# Designing a minibinder against a bacterial DUF1465 family protein

The target is a DUF1465 family protein from bacteria.

Target sequence: MDENDPLGRGNTALIRGKLVESLYAESMLLADEARDYFETHPERAPGEIDAITRIGMSCEWLKTTTRLMHVIAWLLTQRAVNVGELTEAQAKLHDRMLGEAIPSDPAVCRSLPDEARLLIAASEQLFARALRLQDALASPRPVGQGPARALIERVQAMVG

Starting binder sequence: MDLKEFFKNAKEIKKNIKKLKKRIKSDDGGHGDDDVKKARKLFKKFNKQVDQFEKKIKRLMKA

A model of the two together, with the target as the first chain:
Amino acid sequence: MDENDPLGRGNTALIRGKLVESLYAESMLLADEARDYFETHPERAPGEIDAITRIGMSCEWLKTTTRLMHVIAWLLTQRAVNVGELTEAQAKLHDRMLGEAIPSDPAVCRSLPDEARLLIAASEQLFARALRLQDALASPRPVGQGPARALIERVQAMVG
Amino acid sequence: MDLKEFFKNAKEIKKNIKKLKKRIKSDDGGHGDDDVKKARKLFKKFNKQVDQFEKKIKRLMKA
Repeated sequence: MDENDPLGRGNTALIRGKLVESLYAESMLLADEARDYFETHPERAPGEIDAITRIGMSCEWLKTTTRLMHVIAWLLTQRAVNVGELTEAQAKLHDRMLGEAIPSDPAVCRSLPDEARLLIAASEQLFARALRLQDALASPRPVGQGPARALIERVQAMVG
Repeated sequence: MDLKEFFKNAKEIKKNIKKLKKRIKSDDGGHGDDDVKKARKLFKKFNKQVDQFEKKIKRLMKA
């Protein structure tokens, strides 16, 4: 009967794995949605918007894709830990931590259509959630008050 | 914003994408996970978009 584990050690690992898988699925869906939007909503005639504005919009799209790539790569590392392909020490190497992304430019984003702005904002929110999850995983809680519940509450507050 | 700033951003993005692509390729442990393969294909596509953007900026800066 594993239900008599008062430390909840098995439940913490299972919950972490489900959170990582859920965030990974969401990140892949957003990346595909962003790709589809920017491939199917090309500007009409090139002369309708000046060249600097078009270039700025393309730059914000590339920043968005890079932001999502950082999240996805980091989550793949976490999945590899969960299945035993990497150790936690290997996952904490500098090259495997969540990378830094170039921030969006508010002045350029103001000239984008509403749907594009929402997609960019969603990518920023996903990055912030991944960063909060990374911080939560790096800060283990002391035993003594149901560490699985404490981890769930911290991660839920960061994911929400 | 001027073209030099966009070019600087493009080069930084290209550097990041190449690093992330290499990391995912070396992490292909063959665990039958189609999601790893999907992510690699996505990263290859993004790298192509950055290359095309960099070329466009270079042309405009020389005009």

All structures and binding outcomes here are computed predictions; none has been measured in an experiment.

## 1. L20->F

The substitution L20->F weakens the modelled interaction. In the starting design, this leucine on the binder's first helix rests against target M69 and H70. With phenylalanine, the binder has no reliably predicted placement, so new contacts cannot be read. A rigid ring may be too bulky for the space. The starting design remains the parent sequence.

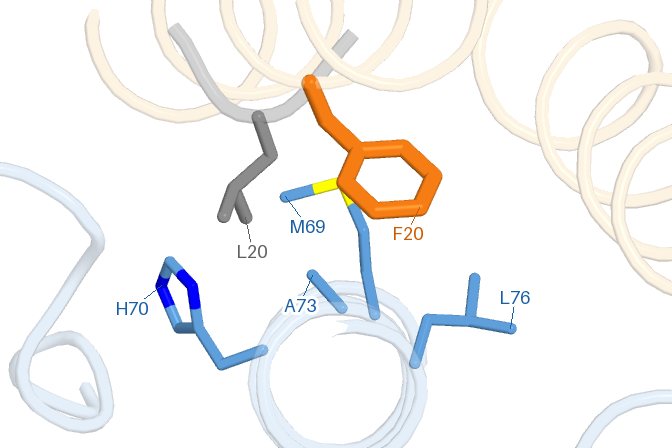
L20->F beside target M69, H70, A73 and L76, with the old side chain in gray, the new one in orange and target residues in blue. Each close-up shows one of several predicted models, with close polar atoms joined by dashes; a bond that most other predictions lack is treated as absent in the text.

## 2. F6->Y

F6->Y is predicted to be helpful. Near the beginning of the binder's first helix, both rings lie against target I55, G56 and C59. Glycine has no side chain, which can let a flat ring sit close to a helix. Tyrosine preserves that arrangement and adds a hydroxyl, but no hydrogen bond to the target appears, so the contacts leave the gain unexplained. Y6 joins the parent sequence.

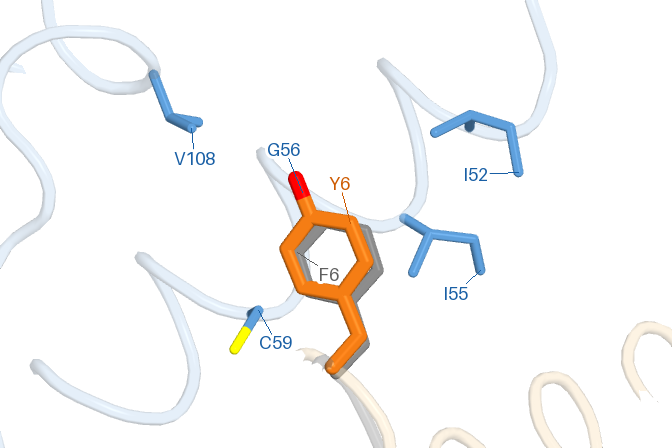
F6->Y with target I52, I55, G56 and C59.

## 3. F46->L and F53->V

Together, F46->L and F53->V make the modelled interaction much weaker. Both positions are on the binder's second helix, where F46 touches target R35, T65 and M69, and F53 covers target I55, S58, C59 and L62. The variant yields no trustworthy model of the complex. Smaller side chains probably leave these surfaces underfilled, though the cost cannot be divided between them. Both phenylalanines stay.

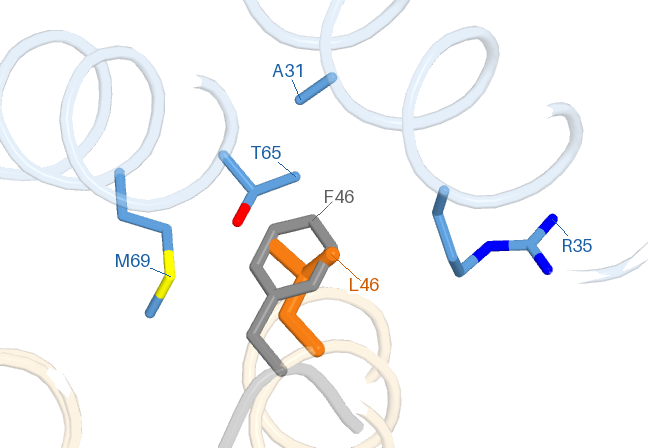
F46->L with target A31, R35, T65 and M69.

## 4. K56->Y

With K56->Y, the modelled interaction gets stronger. The lysine, late in the binder's second helix, only grazes target I55, whereas tyrosine settles against it. A broad ring is a better partner for isoleucine than a flexible, charged chain, and the added nonpolar contact plausibly accounts for the gain. The parent sequence now carries Y6 and Y56.

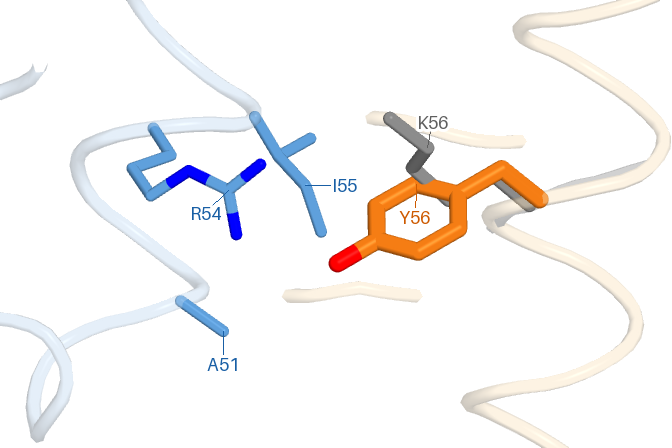
K56->Y with target A51, R54 and I55.

## 5. F53->M

F53->M is predicted to be very harmful. Methionine still reaches target S58 and L62 but loses the ring's contacts with I55 and C59. Farther away, binder N16 and R23 lose hydrogen bonds to target H70 and the M97 backbone, respectively. Being hydrophobic is apparently not enough here: the breadth of the ring seems to matter. The variant is dropped.

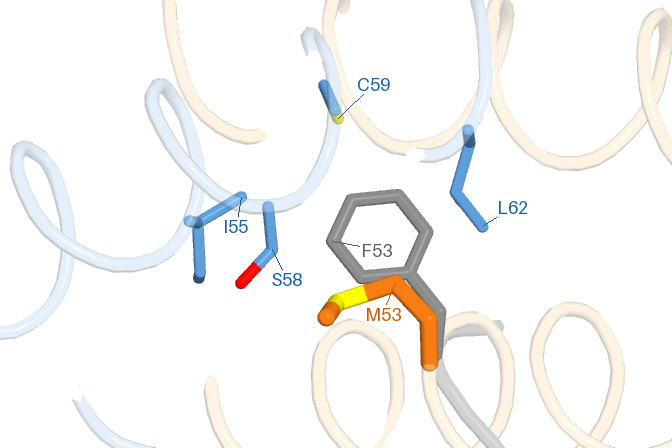
F53->M with target I55, S58, C59 and L62.

## 6. K45->S and F53->W

Combining K45->S with F53->W greatly weakens the modelled interaction. On the binder's second helix, serine removes a positive charge from beside target R35, which should ease repulsion, but gives up most of the contact with it. Tryptophan keeps target I55, S58 and L62 and loses C59, while binder N16 loses its hydrogen bond to target H70. The larger ring may fit poorly, but either substitution could be responsible. Neither is kept.

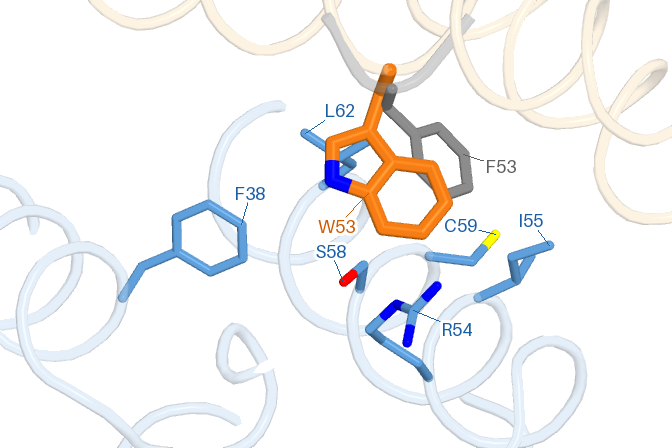
F53->W with target I55, S58, C59 and L62.

## 7. R23->K

Predicted binding is weaker with R23->K. From the binder's first helix, arginine touches target A73 and R96 and hydrogen-bonds to the loop backbone at D95, R96 and M97. Lysine retains only the A73 contact and the M97 bond. Both residues are positive, so the difference probably lies in arginine's longer reach and its flat guanidinium group, which can donate hydrogen bonds in several directions. R23 stays.

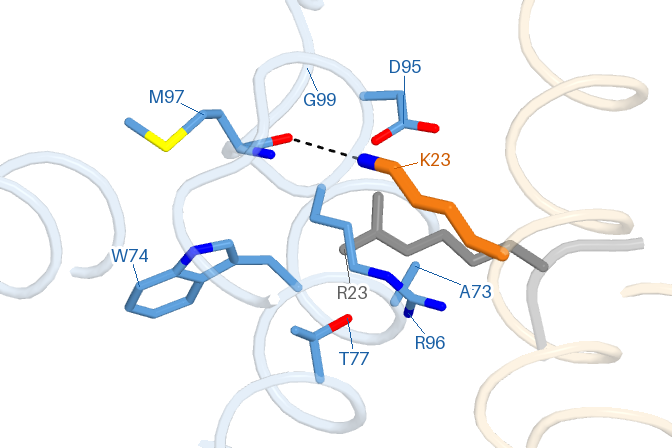
R23->K with target A73, D95, R96 and M97.

## 8. A39->M

A39->M proves very harmful in the prediction. The alanine, on the binder's second helix, sits against target M28, and with methionine the binder can no longer be placed with confidence. A small residue at an interface does not always mark a cavity to fill; this one may be what allows the helices to approach closely. The parent sequence keeps alanine.

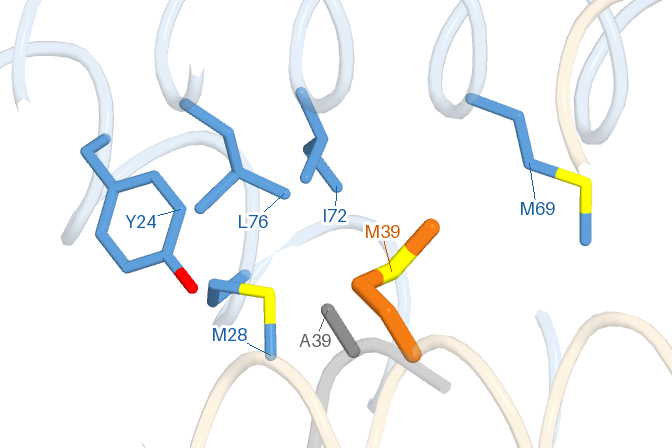
A39->M with target Y24, M28, M69, I72 and L76.

## 9. I17->L

The modelled interaction becomes much weaker with I17->L. Both isomers touch target M69 from the binder's first helix. Elsewhere, binder I24 loses target L76 and binder N16 gains nonpolar contact with target H70, changes that hardly explain so large a drop. Moving the side chain's branch point may disturb how the binder's helices sit together. I17 is retained.

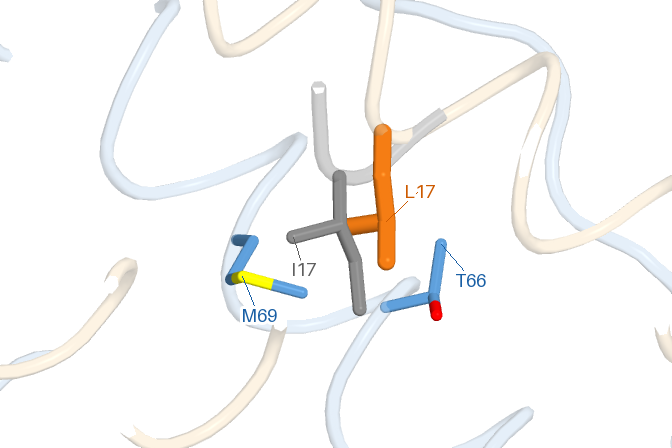
I17->L with target T66 and M69.

## 10. D35->N

D35->N is predicted to be harmless, with no clear benefit. Early in the binder's second helix, aspartate touches target Y24 and R79, hydrogen-bonds to Y24 through its own backbone, and forms a salt bridge with R79. Asparagine keeps everything except the salt bridge, suggesting that this charge pair contributes little. The parent sequence is unchanged.

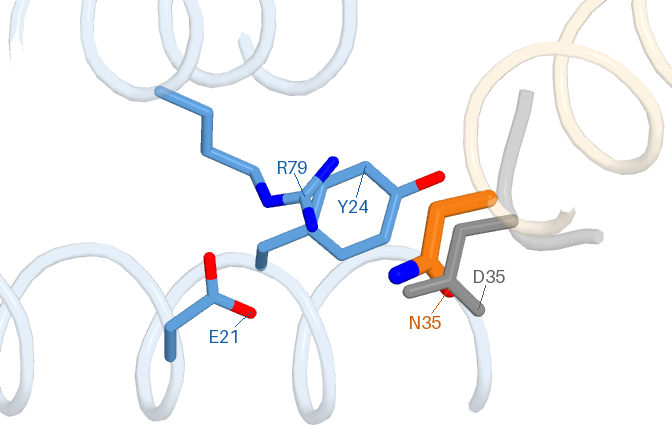
D35->N with target E21, Y24 and R79.

## 11. R23->A

R23->A sharply weakens the modelled interaction, and no dependable arrangement of the complex emerges. Alanine has neither the length to reach the target's D95–M97 loop nor side-chain donors to bond with it. Since lysine keeps part of that attachment and costs less, the loop appears to be an important anchor. The substitution is discarded.

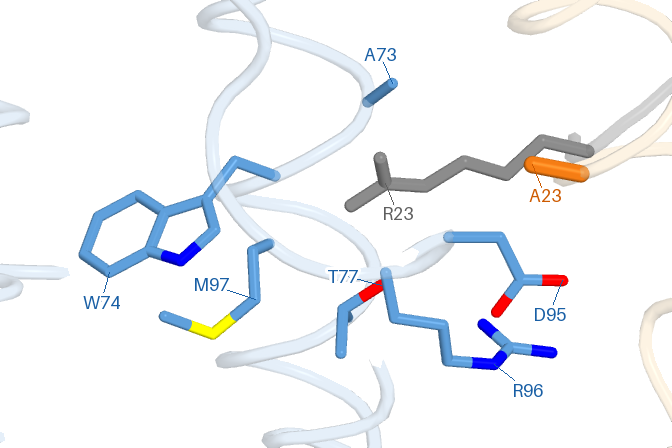
R23->A with target A73, D95, R96 and M97.

## 12. F43->M

The prediction marks F43->M as very harmful. In the middle of the binder's second helix, phenylalanine spans target M69 and I72; methionine reaches only M69. Neighbouring contacts shift as well, with binder I17 losing target M69 and binder L42 gaining it. As at position 53, a flexible chain seems unable to cover the same surface as a ring. F43 stays.

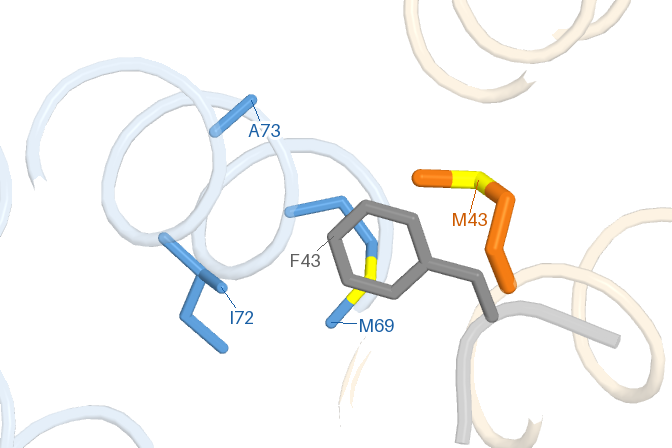
F43->M with target M69, I72 and A73.

## 13. I24->V

I24->V leaves the modelled interaction about as strong as before. Valine is a carbon shorter, yet still meets target A73 and L76 from late in the binder's first helix. Binder R23 loses its hydrogen bonds to target R96 and M97 but keeps the one to D95, hinting that these bonds are not equally important. With nothing gained, the parent sequence retains isoleucine.

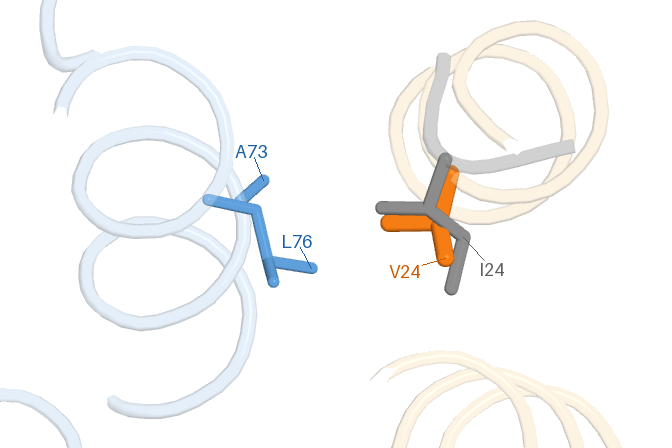
I24->V with target A73 and L76.

## 14. L42->R

L42->R is predicted to be harmful. On the binder's second helix, arginine keeps leucine's contacts with target M28 and A31 and adds a salt bridge to target D32, but it also brings positive charge near target R35. Binder I17 and I24 lose target M69 and L76, and binder D35 loses its hydrogen bond to target Y24. Repulsion and rearrangement may outweigh the new charge pair, and the variant is set aside.

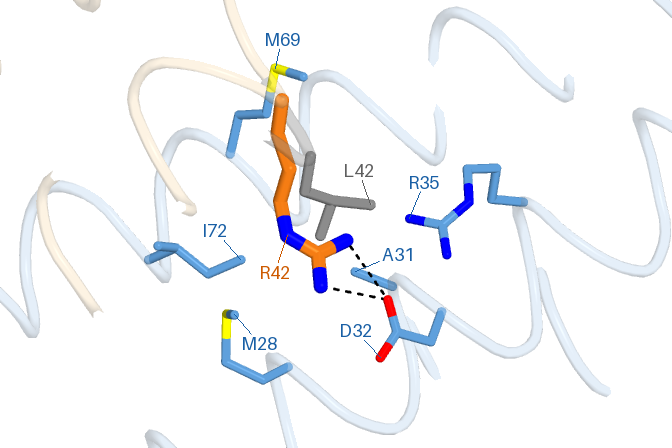
L42->R with target M28, A31, D32 and R35.

## 15. E12->K

Reversing a charge with E12->K makes the modelled interaction weaker. Either side chain lies against target I102 from the binder's first helix, so direct contacts do not explain the loss. One possibility is that the lysine-rich binder benefits from a negative charge here. Glutamate remains in the parent sequence.

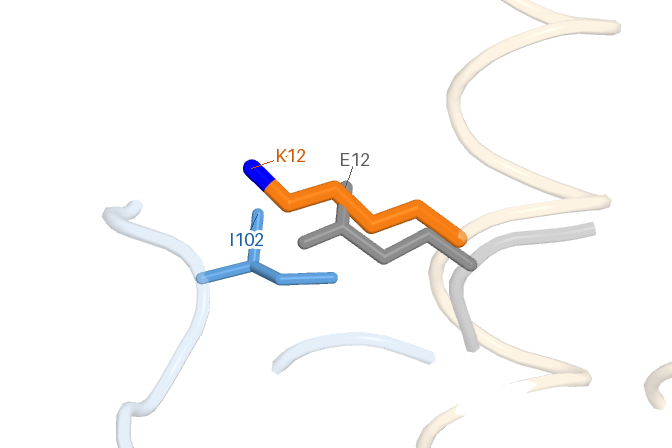
E12->K with target I102.

## 16. D27->L

The substitution D27->L strengthens the modelled interaction. At the end of the binder's first helix, a salt bridge with target R96 gives way to contact with target L76, which binder I24 no longer touches. Binder H31, in the connecting loop, also gains a backbone hydrogen bond to target E85. Exposed salt bridges compete with water, so pairing leucine with leucine may be worth more. L27 is carried forward with Y6 and Y56.

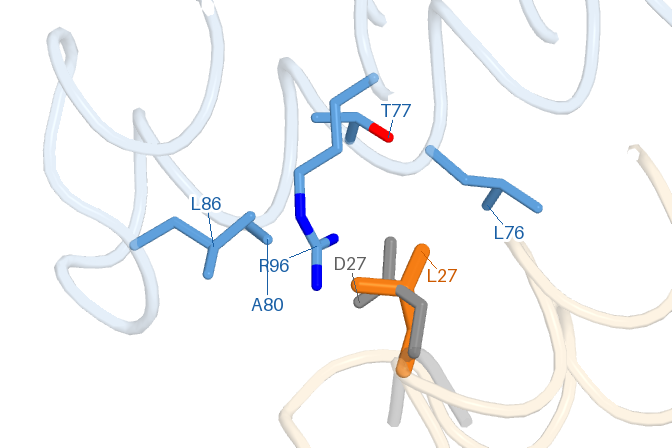
D27->L with target L76, T77, A80, L86 and R96.

## 17. F46->Y and F53->W

The pair F46->Y and F53->W is predicted to be very harmful. Binder Y46 keeps target T65 and M69, adds R35 and hydrogen-bonds to the A31 backbone. Binder W53 touches the same target residues as phenylalanine, so the local contacts do not explain the drop. Both W53 variants lose the hydrogen bond between binder N16 and target H70, which casts suspicion on tryptophan, although it is never tested alone. Neither substitution is adopted.

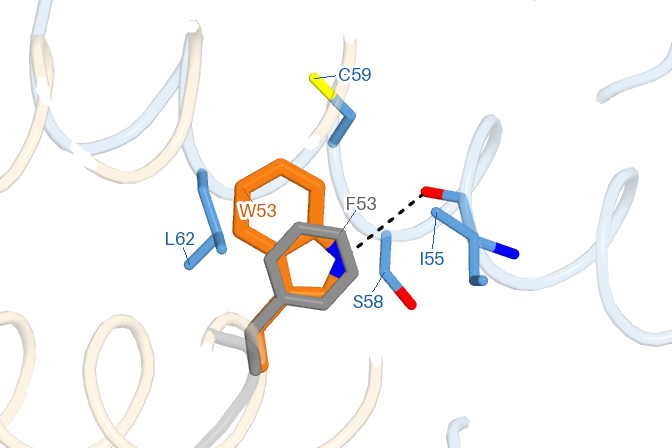
F53->W with target I55, S58, C59 and L62.

## 18. N16->H and K38->E

With N16->H and K38->E together, the modelled interaction gets stronger. On the binder's first helix, histidine preserves asparagine's contact with target T66 and hydrogen bond to H70, while trading nonpolar contact with H70 for I102. On the second helix, glutamate rests against target M28, which lysine only brushed. Either closer fit could contribute, and their effects cannot be separated. Both enter the parent sequence.

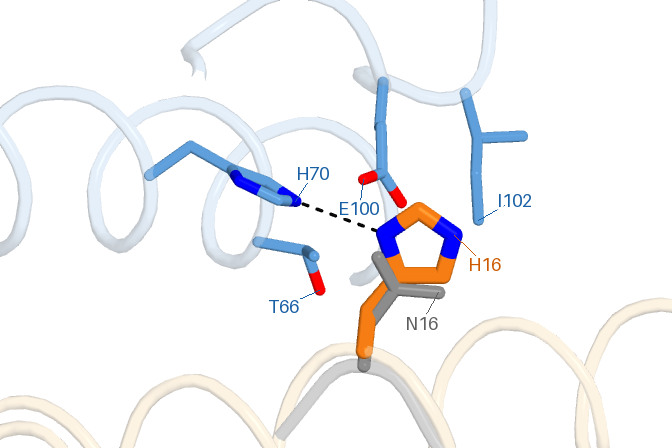
N16->H with target T66, H70, E100 and I102.

## 19. R23->Y

R23->Y makes the modelled interaction far weaker. In the parent sequence, arginine touches target R96 and hydrogen-bonds to the D95 backbone. Tyrosine touches target A73, T77 and R96 and hydrogen-bonds to T77 and the R96 backbone, but misses D95. Lysine also misses it and alanine is too short to reach, suggesting that this particular attachment matters more than extra contacts nearby. R23 is kept.

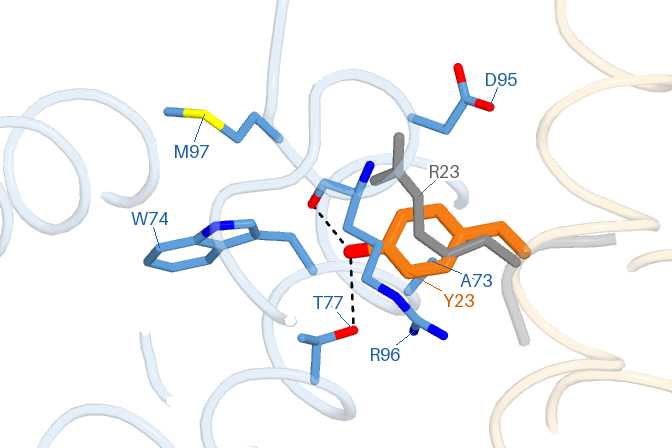
R23->Y with target A73, T77, D95 and R96.

## What this target wants from a binder

The best design carries F6->Y, N16->H, D27->L, K38->E and K56->Y. It is predicted to bind far better than the starting design, with a confidently modelled interface in which binder Y56 also hydrogen-bonds to target R54.

Final binder sequence: MDLKEYFKNAKEIKKHIKKLKKRIKSLDGGHGDDDVKEARKLFKKFNKQVDQFEKYIKRLMKA

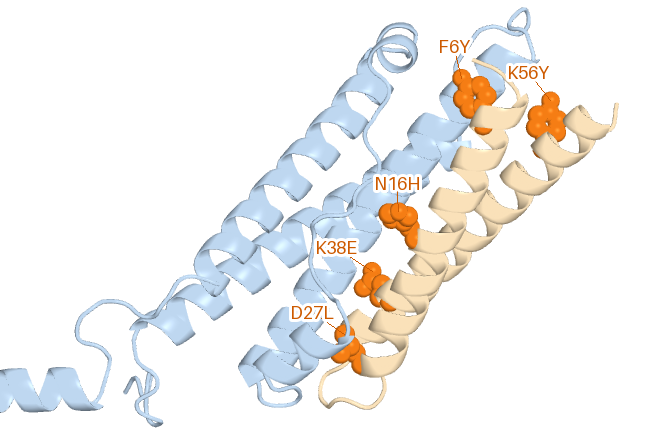
The final complex, with the target in pale blue, the binder in pale orange and side chains that differ from the start as orange spheres.

The predictions favor a closely fitted hydrophobic face along the target helix running from I55 to L76. Binder F53 covers target I55, S58, C59 and L62, while binder F43, I17 and L20 gather around target M69. F46 also touches M69, though it is only ever changed alongside F53. At the ends of this face, the predictions favor binder tyrosines at 6 and 56 against target I55, and leucine at 27 against target L76.

Among polar residues, the clearest predicted preference is for binder R23, which reaches the target backbone at D95. Binder H16 and E38 are favored as a pair, and glutamate is preferred to lysine at 12. Binder positions 24 and 35 tolerate valine and asparagine, respectively.

The predictions argue against enlarging binder L20 or A39, replacing the rings at 43 or 53 with methionine, changing the branching at 17, or placing arginine at 42 near target R35. Tryptophan at 53 is also suspect. Overall, they favor preserving the shapes of the central side chains and adding nonpolar contact at the edges, with salt bridges a lower priority.